The target is a DUF1722 domain-containing protein from Enterococcus, or possibly one domain of it.

Target sequence: MPVDESLKVFQLSWAYHKYWVMLHSQQAYEEIRHLAKGNKWNLEKQRRYEAILMECQQVRPTRGSIINTALHIWGYFKKEATIEEKKEFFALLEPQEIELNKVLDKLEKLSSKYKNRYLIDSKIFEKNSR

Starting nanobody, numbered sequentially along the chain like the target: QVQLVESGGGVVQAGGSLRLSCAASGSFTKILQMAWYRQAPGNVRRLVAAIISIAGSINYEDSVRGRFTISRDNAENTVSLQMNSLKPEDTAIYYCNVYFIFRTTLIVSGSWGQGTQVTVSS

In silico complex, binder last:
């Protein structure tokens, strides 16, 4: 497989998985960002990337990772969202036990309303990926 | 196992139009990119147009911009290429290309169609 095709494969995969990875493990998110920097993409990096994705499936989101991820996604809507949408979104983050599905459903609706194509098809919004 | 079914090629006079279609089916979870490439005799295969699912971005080769339109039917996993104002230099084999993820592996894979001949006569 040509090097250009391998990099394209990674970029497509990373765009799809990015926020799902962040939700499950900030450490994994940072490690993948590090892999993408510096040296050219190669088979060793691809294998490490895929291993990290597999490991993420075993890591449960924490309150901190939920809030961090939700705020990053909310950033896409910060300038366009209404005052009421802002109040509703932040209210979902207040409980000590955050209802993840309600947070993600809200962010998914905002992504559709404001037509954010980067987010609409992201893995994080697939119901069976949470 | 992904199957790509291409249609719409043929012979047309310069200035005419053709519409290519490619339907993807198989055991994938998500399609991440759909594209058309073409290969003229004696040349390498080159990108004509692509739609990237996640970003929704559309890219065209400069020589086809304004004449060709790529579009996607999300319900049918079908990509189409409307080719207007066809010129003899558009003569080539056109290939559908799809990148996708399988449910069980988290691996992105690519697949190519068989190719369909487009011939533009003077």
């Amino acid at each position: 497989m040509p090097v250009d095709e391998s990099l394209k494969v990674f970029q497509l995969s990373w765009a799809y998985h990015k926020y799902w990875v962040m939700l499950h493990s900030q450490q994994a998110y940072e490690e993948i960002r590090h892999l993408a920097k510096g040296n050219k993409w190669n088979l060793e990096k691809q294998r490490r990337y895929e291993a990290i994705l597999m490991e993420c499936q075993q890591v449960r989101p924490t309150r901190g990772s939920i809030i961090n991820t939700a705020l990053h996604i909310w950033g896409y809507f910060k300038k366009e969202a209404t005052i009421e949408e802002k109040k509703e979104f932040f209210a979902l983050l207040e409980p000590q036990e955050i209802e993840l599905n309600k947070v993600l459903d809200k962010l998914e609706k905002l992504s559709s309303k404001y037509k954010n194509r980067y987010l609409i098809d992201s893995k994080i919004f697939e119901k069976n990926s949470r | 196992q992904v199957q790509l079914v291409e249609s719409g090629g043929g012979v047309v006079q310069a200035g005419g139009s053709l519409r290519l279609s490619c339907a993807a089916s198989g055991s994938f979870t998500k399609i991440l990119q759909m594209a058309w490439y073409r290969q003229a005799p004696g040349n390498v295969r080159r990108l004509v147009a692509a739609i990237i699912s996640i970003a929704g971005s559309i890219n065209y080769e400069d020589s086809v911009r304004g004449r060709f339109t790529i579009s996607r039917d999300n319900a049918e996993n079908t990509v189409s290429l409307q080719m207007n104002s066809l010129k003899p230099e558009d003569t080539a084999i056109y290939y559908c290309n799809v990148y996708f993820i399988f449910r069980t592996t988290l691996i992105v894979s690519g697949s190519w169609g068989q190719g369909t001949q487009v011939t533009v006569s003077s």

Every structure here is a model, and each gain, loss or tie in binding is a computed estimate, not a measurement.

## Round 1: I52F and Y99R

What happens when the binder takes I52F in CDR2 and Y99R in CDR3? I52 only grazes the target's L12, while Y99 hydrogen-bonds to the target's E5 and lies against E5, V9 and L12.

The pair is predicted to weaken binding sharply, so the starting design remains the baseline, the best design so far. No reliable bound arrangement emerges. Arginine may replace the aromatic ring poorly, or phenylalanine may crowd L12, but the effects cannot be separated.

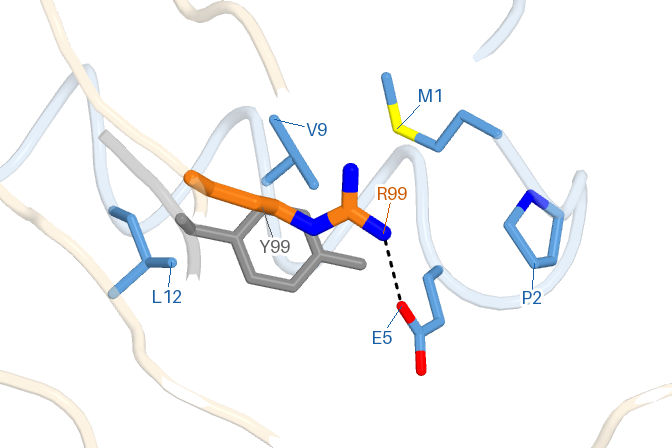
Y99R near the target's M1, P2, E5, V9 and L12, with the old side chain gray, the new one orange and target residues blue. The close-ups each come from a single predicted structure, whose polar contacts are dashed; the text counts only contacts that most of the models share.

## Round 2: K30Y and A55Y

How do two tyrosines fare, K30Y in CDR1 and A55Y in CDR2? K30 rests on the target's Y16 and D121 and forms a salt bridge with D121. A55 brushes the target's loop residues R117 and Y118.

Together they are predicted to weaken binding greatly and are dropped. The complex cannot be modelled with confidence. Losing the positive charge opposite D121 could be responsible, as could putting a large ring in alanine's place.

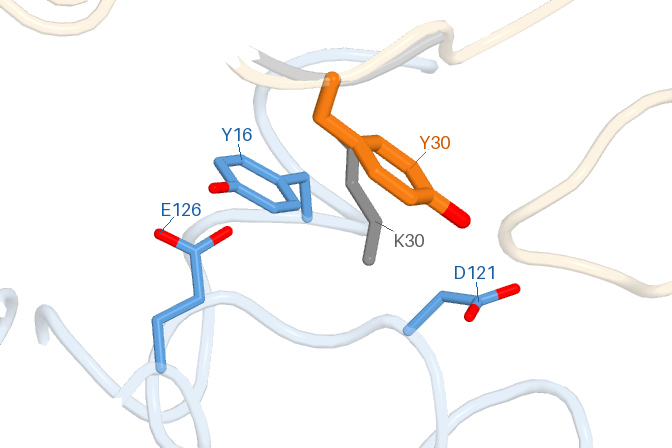
K30Y with the target's Y16, D121 and E126.

## Round 3: Y99I

Can isoleucine stand in for the binder's Y99, which touches the target's V9 and L12 and hydrogen-bonds to E5?

Y99I is predicted to weaken binding by a wide margin, and tyrosine stays. I99 still meets V9 and L12 but loses all contact with E5. Hydrophobic contact alone seems insufficient here: tyrosine also supplies reach and a hydroxyl suited to a carboxylate.

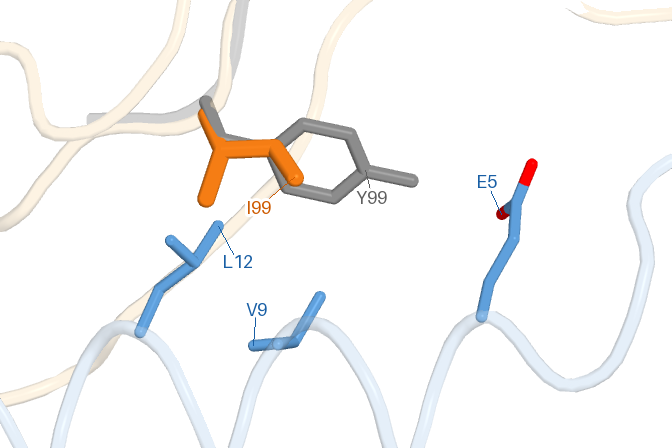
Y99I beside the target's E5, V9 and L12.

## Round 4: I54V

The binder's I54, in CDR2, sits against the target's A15, Y16 and D121. What does trimming it by one carbon, I54V, do?

Predicted binding is about the same, and the baseline stands. V54 keeps A15 and Y16 but no longer reaches D121, suggesting that the nonpolar contact with the helix matters more than touching the aspartate.

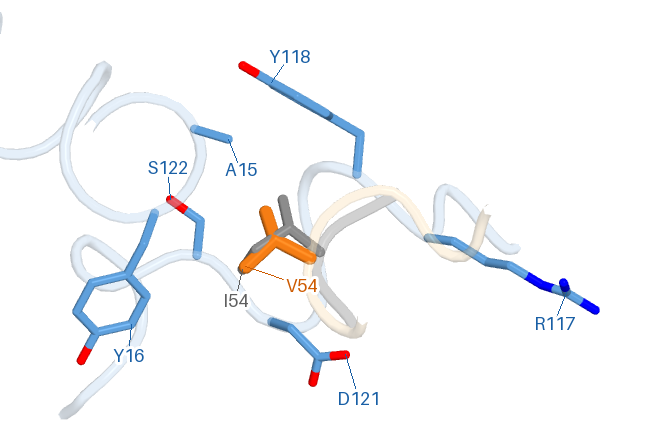
I54V among the target's A15, Y16, R117, Y118, D121 and S122.

## Round 5: I54M

What about I54M, which offers a longer, more flexible side chain to the same target residues, A15, Y16 and D121?

The models show no real change in binding, so isoleucine stays. Methionine keeps these partners and adds the target's S122, while the binder's L106 loses touch with the target's Q57. The position appears to tolerate several aliphatic shapes without rewarding extra reach.

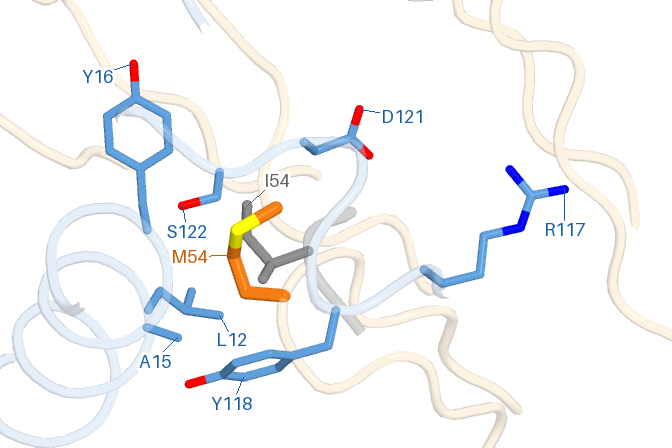
I54M with the target's L12, A15, Y16, R117, Y118, D121 and S122.

## Round 6: L32N and T105N

How does the binder respond to L32N in CDR1 and T105N in CDR3? L32 nestles against the target's L12 and Y16, whereas T105 makes only glancing contact with the target's M54.

These mutations are predicted to weaken binding severely and are discarded. The models settle on no trustworthy complex. A polar amide is probably a poor partner for L12 and Y16, although T105N may share the blame.

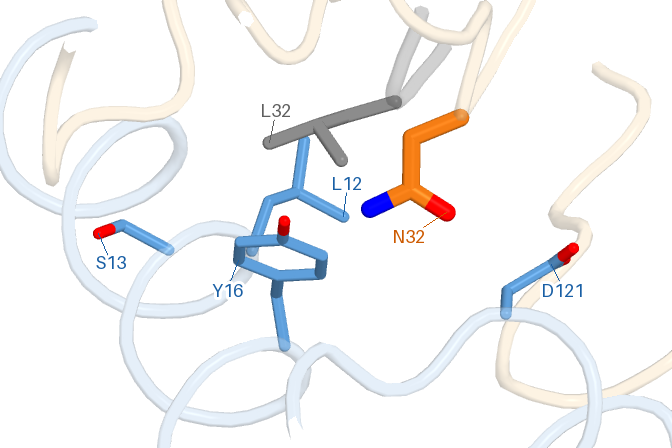
L32N near the target's L12, S13, Y16 and D121.

## Round 7: I107V

The binder's I107, in CDR3, leans on the target's E50. What follows from shortening it with I107V?

Binding is predicted to be essentially unchanged, and the baseline holds. V107 has no lasting contact with the target. Nearby, the binder's V108 gains the target's L12 and its L106 loses Q57. A hydrocarbon touching a glutamate probably contributes little to begin with.

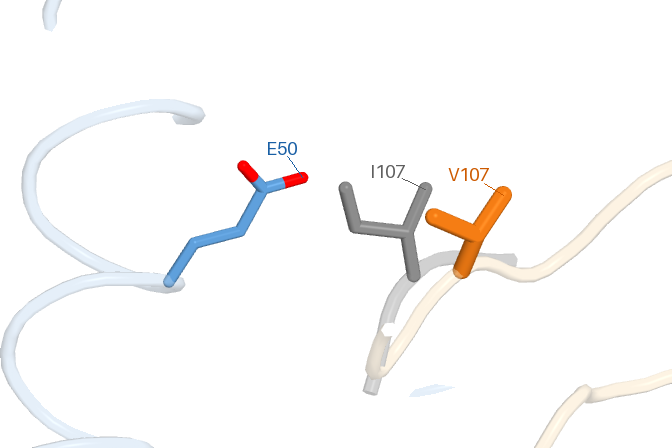
I107V and the target's E50.

## Round 8: F28S

The binder's F28, in CDR1, makes no consistent contact with the target. What does exchanging its ring for a small polar side chain, F28S, do?

F28S is predicted to strengthen binding and joins the baseline. S28 does not engage the target either. Elsewhere, the binder's R103 gains a salt bridge with the target's E126, and its L106 loses Q57. The loops may settle differently, but no direct contact explains the gain.

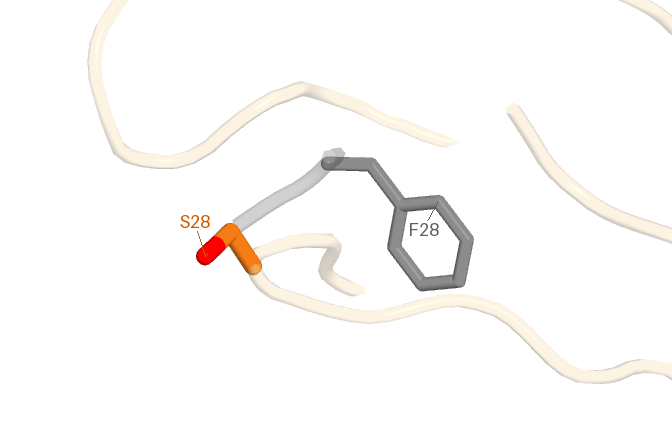
F28S, with no target residue close enough to be drawn.

## Round 9: Y99E

In this baseline, the binder's Y99 hydrogen-bonds to the target's E5 and rests against E5, K8 and L12. How does an acidic side chain, Y99E, compare?

The mutation is predicted to weaken binding and is not kept. The nanobody docks differently, with E99 touching the target's Y16, hydrogen-bonding to H17 and forming a salt bridge with K123. Glutamate plausibly suits neither the like-charged E5 nor the nonpolar L12, and its new partners apparently do not compensate.

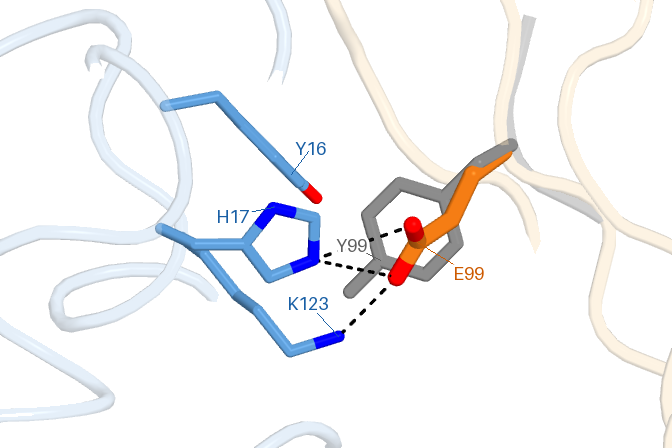
Y99E with the target's Y16, H17 and K123, the old binder laid onto the new pose.

## Round 10: Q33L and I52T

The binder's Q33, in CDR1, lies against the target's L12, which its I52 just skims. What if the first becomes nonpolar and the second polar, through Q33L and I52T?

The combination is predicted to weaken binding drastically and is set aside. No dependable pose is found. Both mutations alter the surroundings of L12, and this round cannot say which matters more.

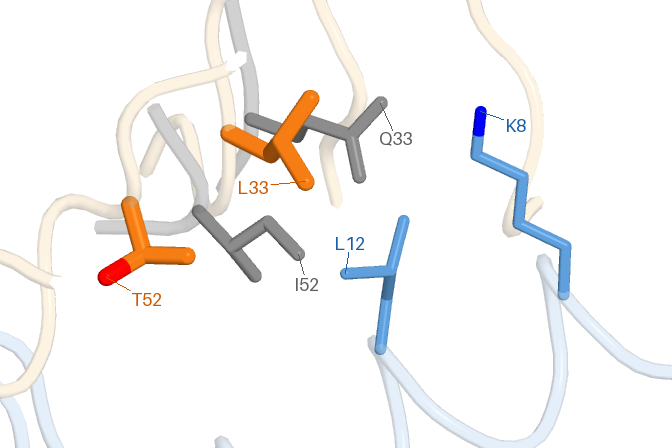
Q33L and I52T near the target's K8 and L12, the variant laid onto the earlier design's pose.

## Round 11: V108F

The binder's V108, in CDR3, contacts the target's V9 and S13. How does the larger V108F fare?

It is predicted to weaken binding steeply, so valine stays. The binder's placement becomes uncertain, leaving no new contacts to read. The space against this helix may be too tight for a ring.

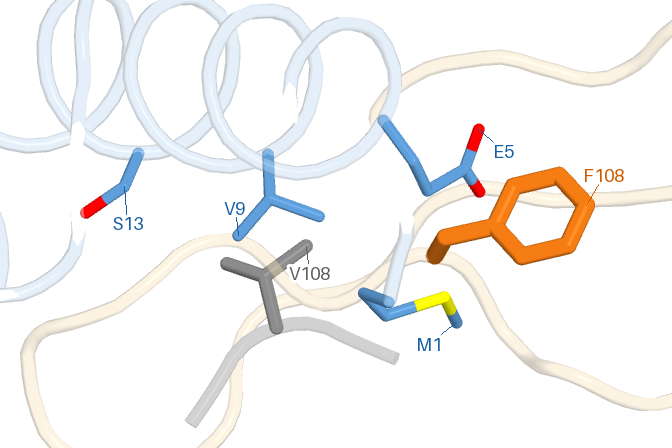
V108F with the target's M1, E5, V9 and S13, the variant laid onto the earlier design's pose.

## Round 12: V108T

And what of V108T, which keeps valine's branched shape against the target's V9 and S13 but swaps a methyl for a hydroxyl?

This too is predicted to weaken binding greatly, and the baseline is unchanged. Again there is no convincing complex. Since phenylalanine keeps the nonpolar character and threonine keeps the size, the position seems to need both at once.

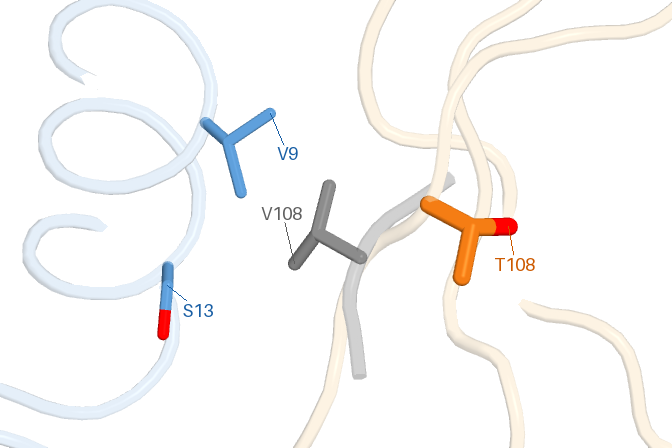
V108T beside the target's V9 and S13.

## Round 13: L106F

The binder's L106, in CDR3, now touches the target's E50 and L53. What does an aromatic ring, L106F, do here?

L106F is predicted to strengthen binding and is carried forward. F106 gives up E50 and spreads across the target's H17, L53, M54 and Q57. The binder's R103 gains a hydrogen bond to the target's Y16, while its V108 loses S13. The broad ring likely covers this largely nonpolar helical surface better than leucine does.

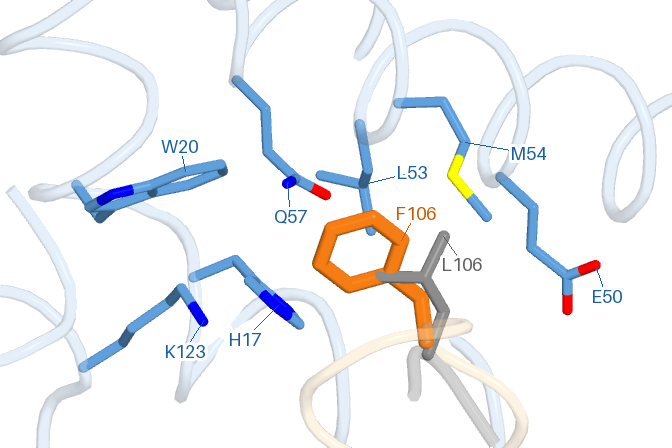
L106F among the target's H17, W20, E50, L53, M54, Q57 and K123.

## Round 14: L32R and I101E

What happens with two charges, L32R in CDR1 and I101E in CDR3? Both original residues press against the target's Y16, and L32 also meets L12.

The charges are predicted to weaken binding heavily, and neither is kept. Modelling yields no credible docking. Burying charged groups against this hydrophobic patch is probably costly. That fits the result with L32N, though neither round changes position 32 alone.

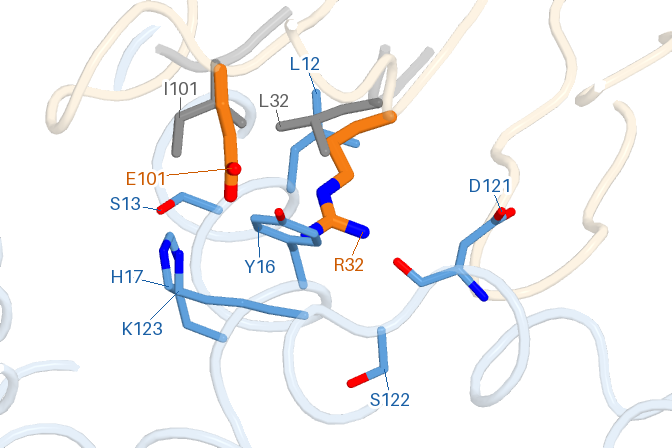
L32R and I101E with the target's L12, S13, Y16, H17, D121, S122 and K123, the variant laid onto the earlier design's pose.

## Round 15: Q33L

What does Q33L do by itself, placing a leucine where the binder's glutamine meets the target's L12?

Even alone it is predicted to weaken binding markedly, so glutamine stays. The bound arrangement is again unreliable, and I52T is evidently not needed for such a loss. The contact with L12 does not explain this. Perhaps the amide suits the target's nearby K8, or leucine's branch fits badly.

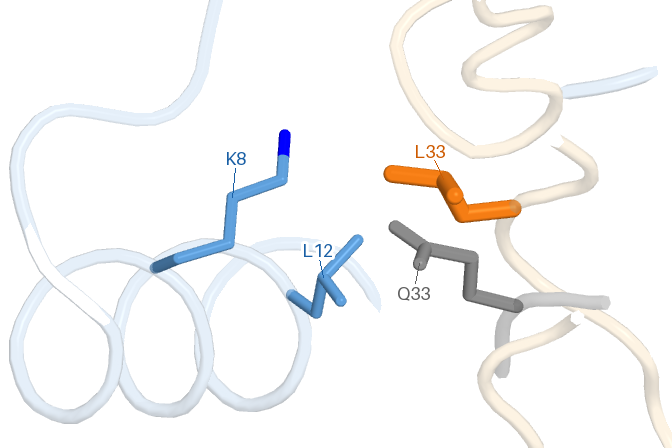
Q33L near the target's K8 and L12.

## Round 16: A55G and I101V

The binder's A55 lightly brushes the target's Y118, and its I101 rests on Y16. What comes of shrinking both, with A55G and I101V?

The pair is predicted to strengthen binding, and both mutations enter the baseline. G55 forms a backbone-to-backbone hydrogen bond with the target's R117, and V101 touches H17 as well as Y16. The binder's I52 settles onto the target's L12, and its F106 reaches W20. Its K30 loses close packing with D121 but keeps the salt bridge. Smaller residues may let the surfaces draw closer, though neither mutation can be credited separately.

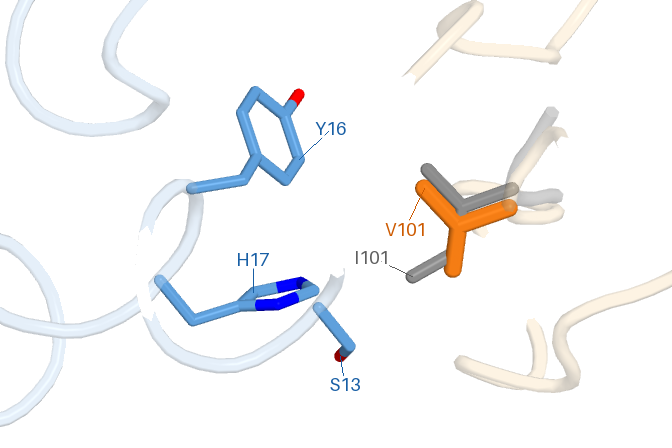
I101V with the target's S13, Y16 and H17.

## Round 17: I54F and G56D

How do I54F and G56D play out in CDR2? The binder's I54 lies against the target's A15, Y16, Y118 and D121, while G56 has only a faint contact with R117.

Together they are predicted to weaken binding, and the baseline stands. F54 keeps the same partners. New salt bridges join the binder's D56 to the target's R117 and the binder's R72 to the target's D121, but G55 loses its backbone hydrogen bond. Either mutation might disturb the loop's close fit, at a cost that the charge pairs seemingly do not repay.

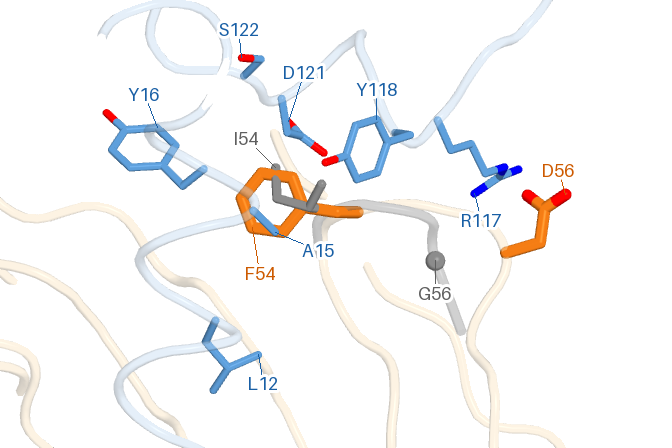
I54F and G56D among the target's L12, A15, Y16, R117, Y118, D121 and S122.

## Round 18: F106Y and I107L

The binder's F106 covers the target's H17, W20, L53, M54 and Q57, and its I107 scarcely reaches E50. What do F106Y and I107L change?

Predicted binding stays about level, so neither is adopted. Y106 keeps the ring's contacts with H17, W20, L53 and M54 and hydrogen-bonds to Q57, while L107 remains marginal. The new bond may merely replace one to water.

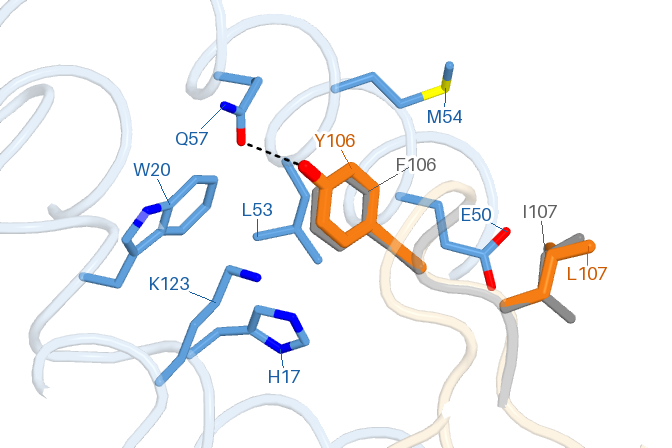
F106Y and I107L with the target's H17, W20, E50, L53, M54, Q57 and K123.

## The resulting design

The best design carries F28S, A55G, I101V and L106F. It is predicted to bind far more strongly than the starting nanobody, and its interface is modelled with confidence.

Its sequence: QVQLVESGGGVVQAGGSLRLSCAASGSSTKILQMAWYRQAPGNVRRLVAAIISIGGSINYEDSVRGRFTISRDNAENTVSLQMNSLKPEDTAIYYCNVYFVFRTTFIVSGSWGQGTQVTVSS

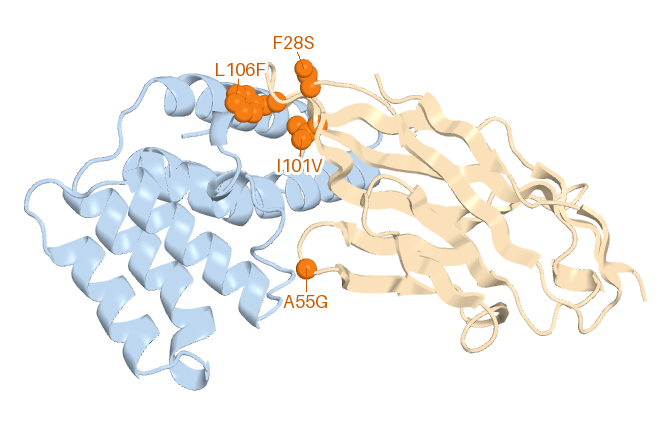
The whole final complex, with the target pale blue, the binder pale orange and the side chains that differ from the start as orange spheres.

## What this target wants

The predictions favor nonpolar cover over the target's helical face around V9, L12 and Y16, supplied by the binder's L32, I52, I54, V101 and V108. Position 108 appears to need a small hydrophobic side chain, whereas position 54 accepts isoleucine, valine or methionine. At position 106 they favor an aromatic ring, phenylalanine or tyrosine, spanning the target's H17, W20, L53, M54 and Q57.

Specific polar contacts surround this core in the best model. The binder's Y99 hydrogen-bonds to the target's E5, Q33 to K8, and R103 to Y16, while K30 pairs with D121 and R103 with E126. Glycine at binder position 55 brings its backbone up to the target's R117. Serine is favored over phenylalanine at position 28 for reasons that remain unclear, and position 107 seems to matter little.

The predictions argue against replacing the binder's Y99 or putting leucine at 33, and against bulk or polarity at 108. Less certainly, since these mutations come in pairs, they disfavor polar or charged side chains at 32 and 101, the loss of K30, and larger residues at 54 to 56. Added salt bridges and hydrogen bonds do not by themselves improve predicted binding, and a close fit appears to count for more.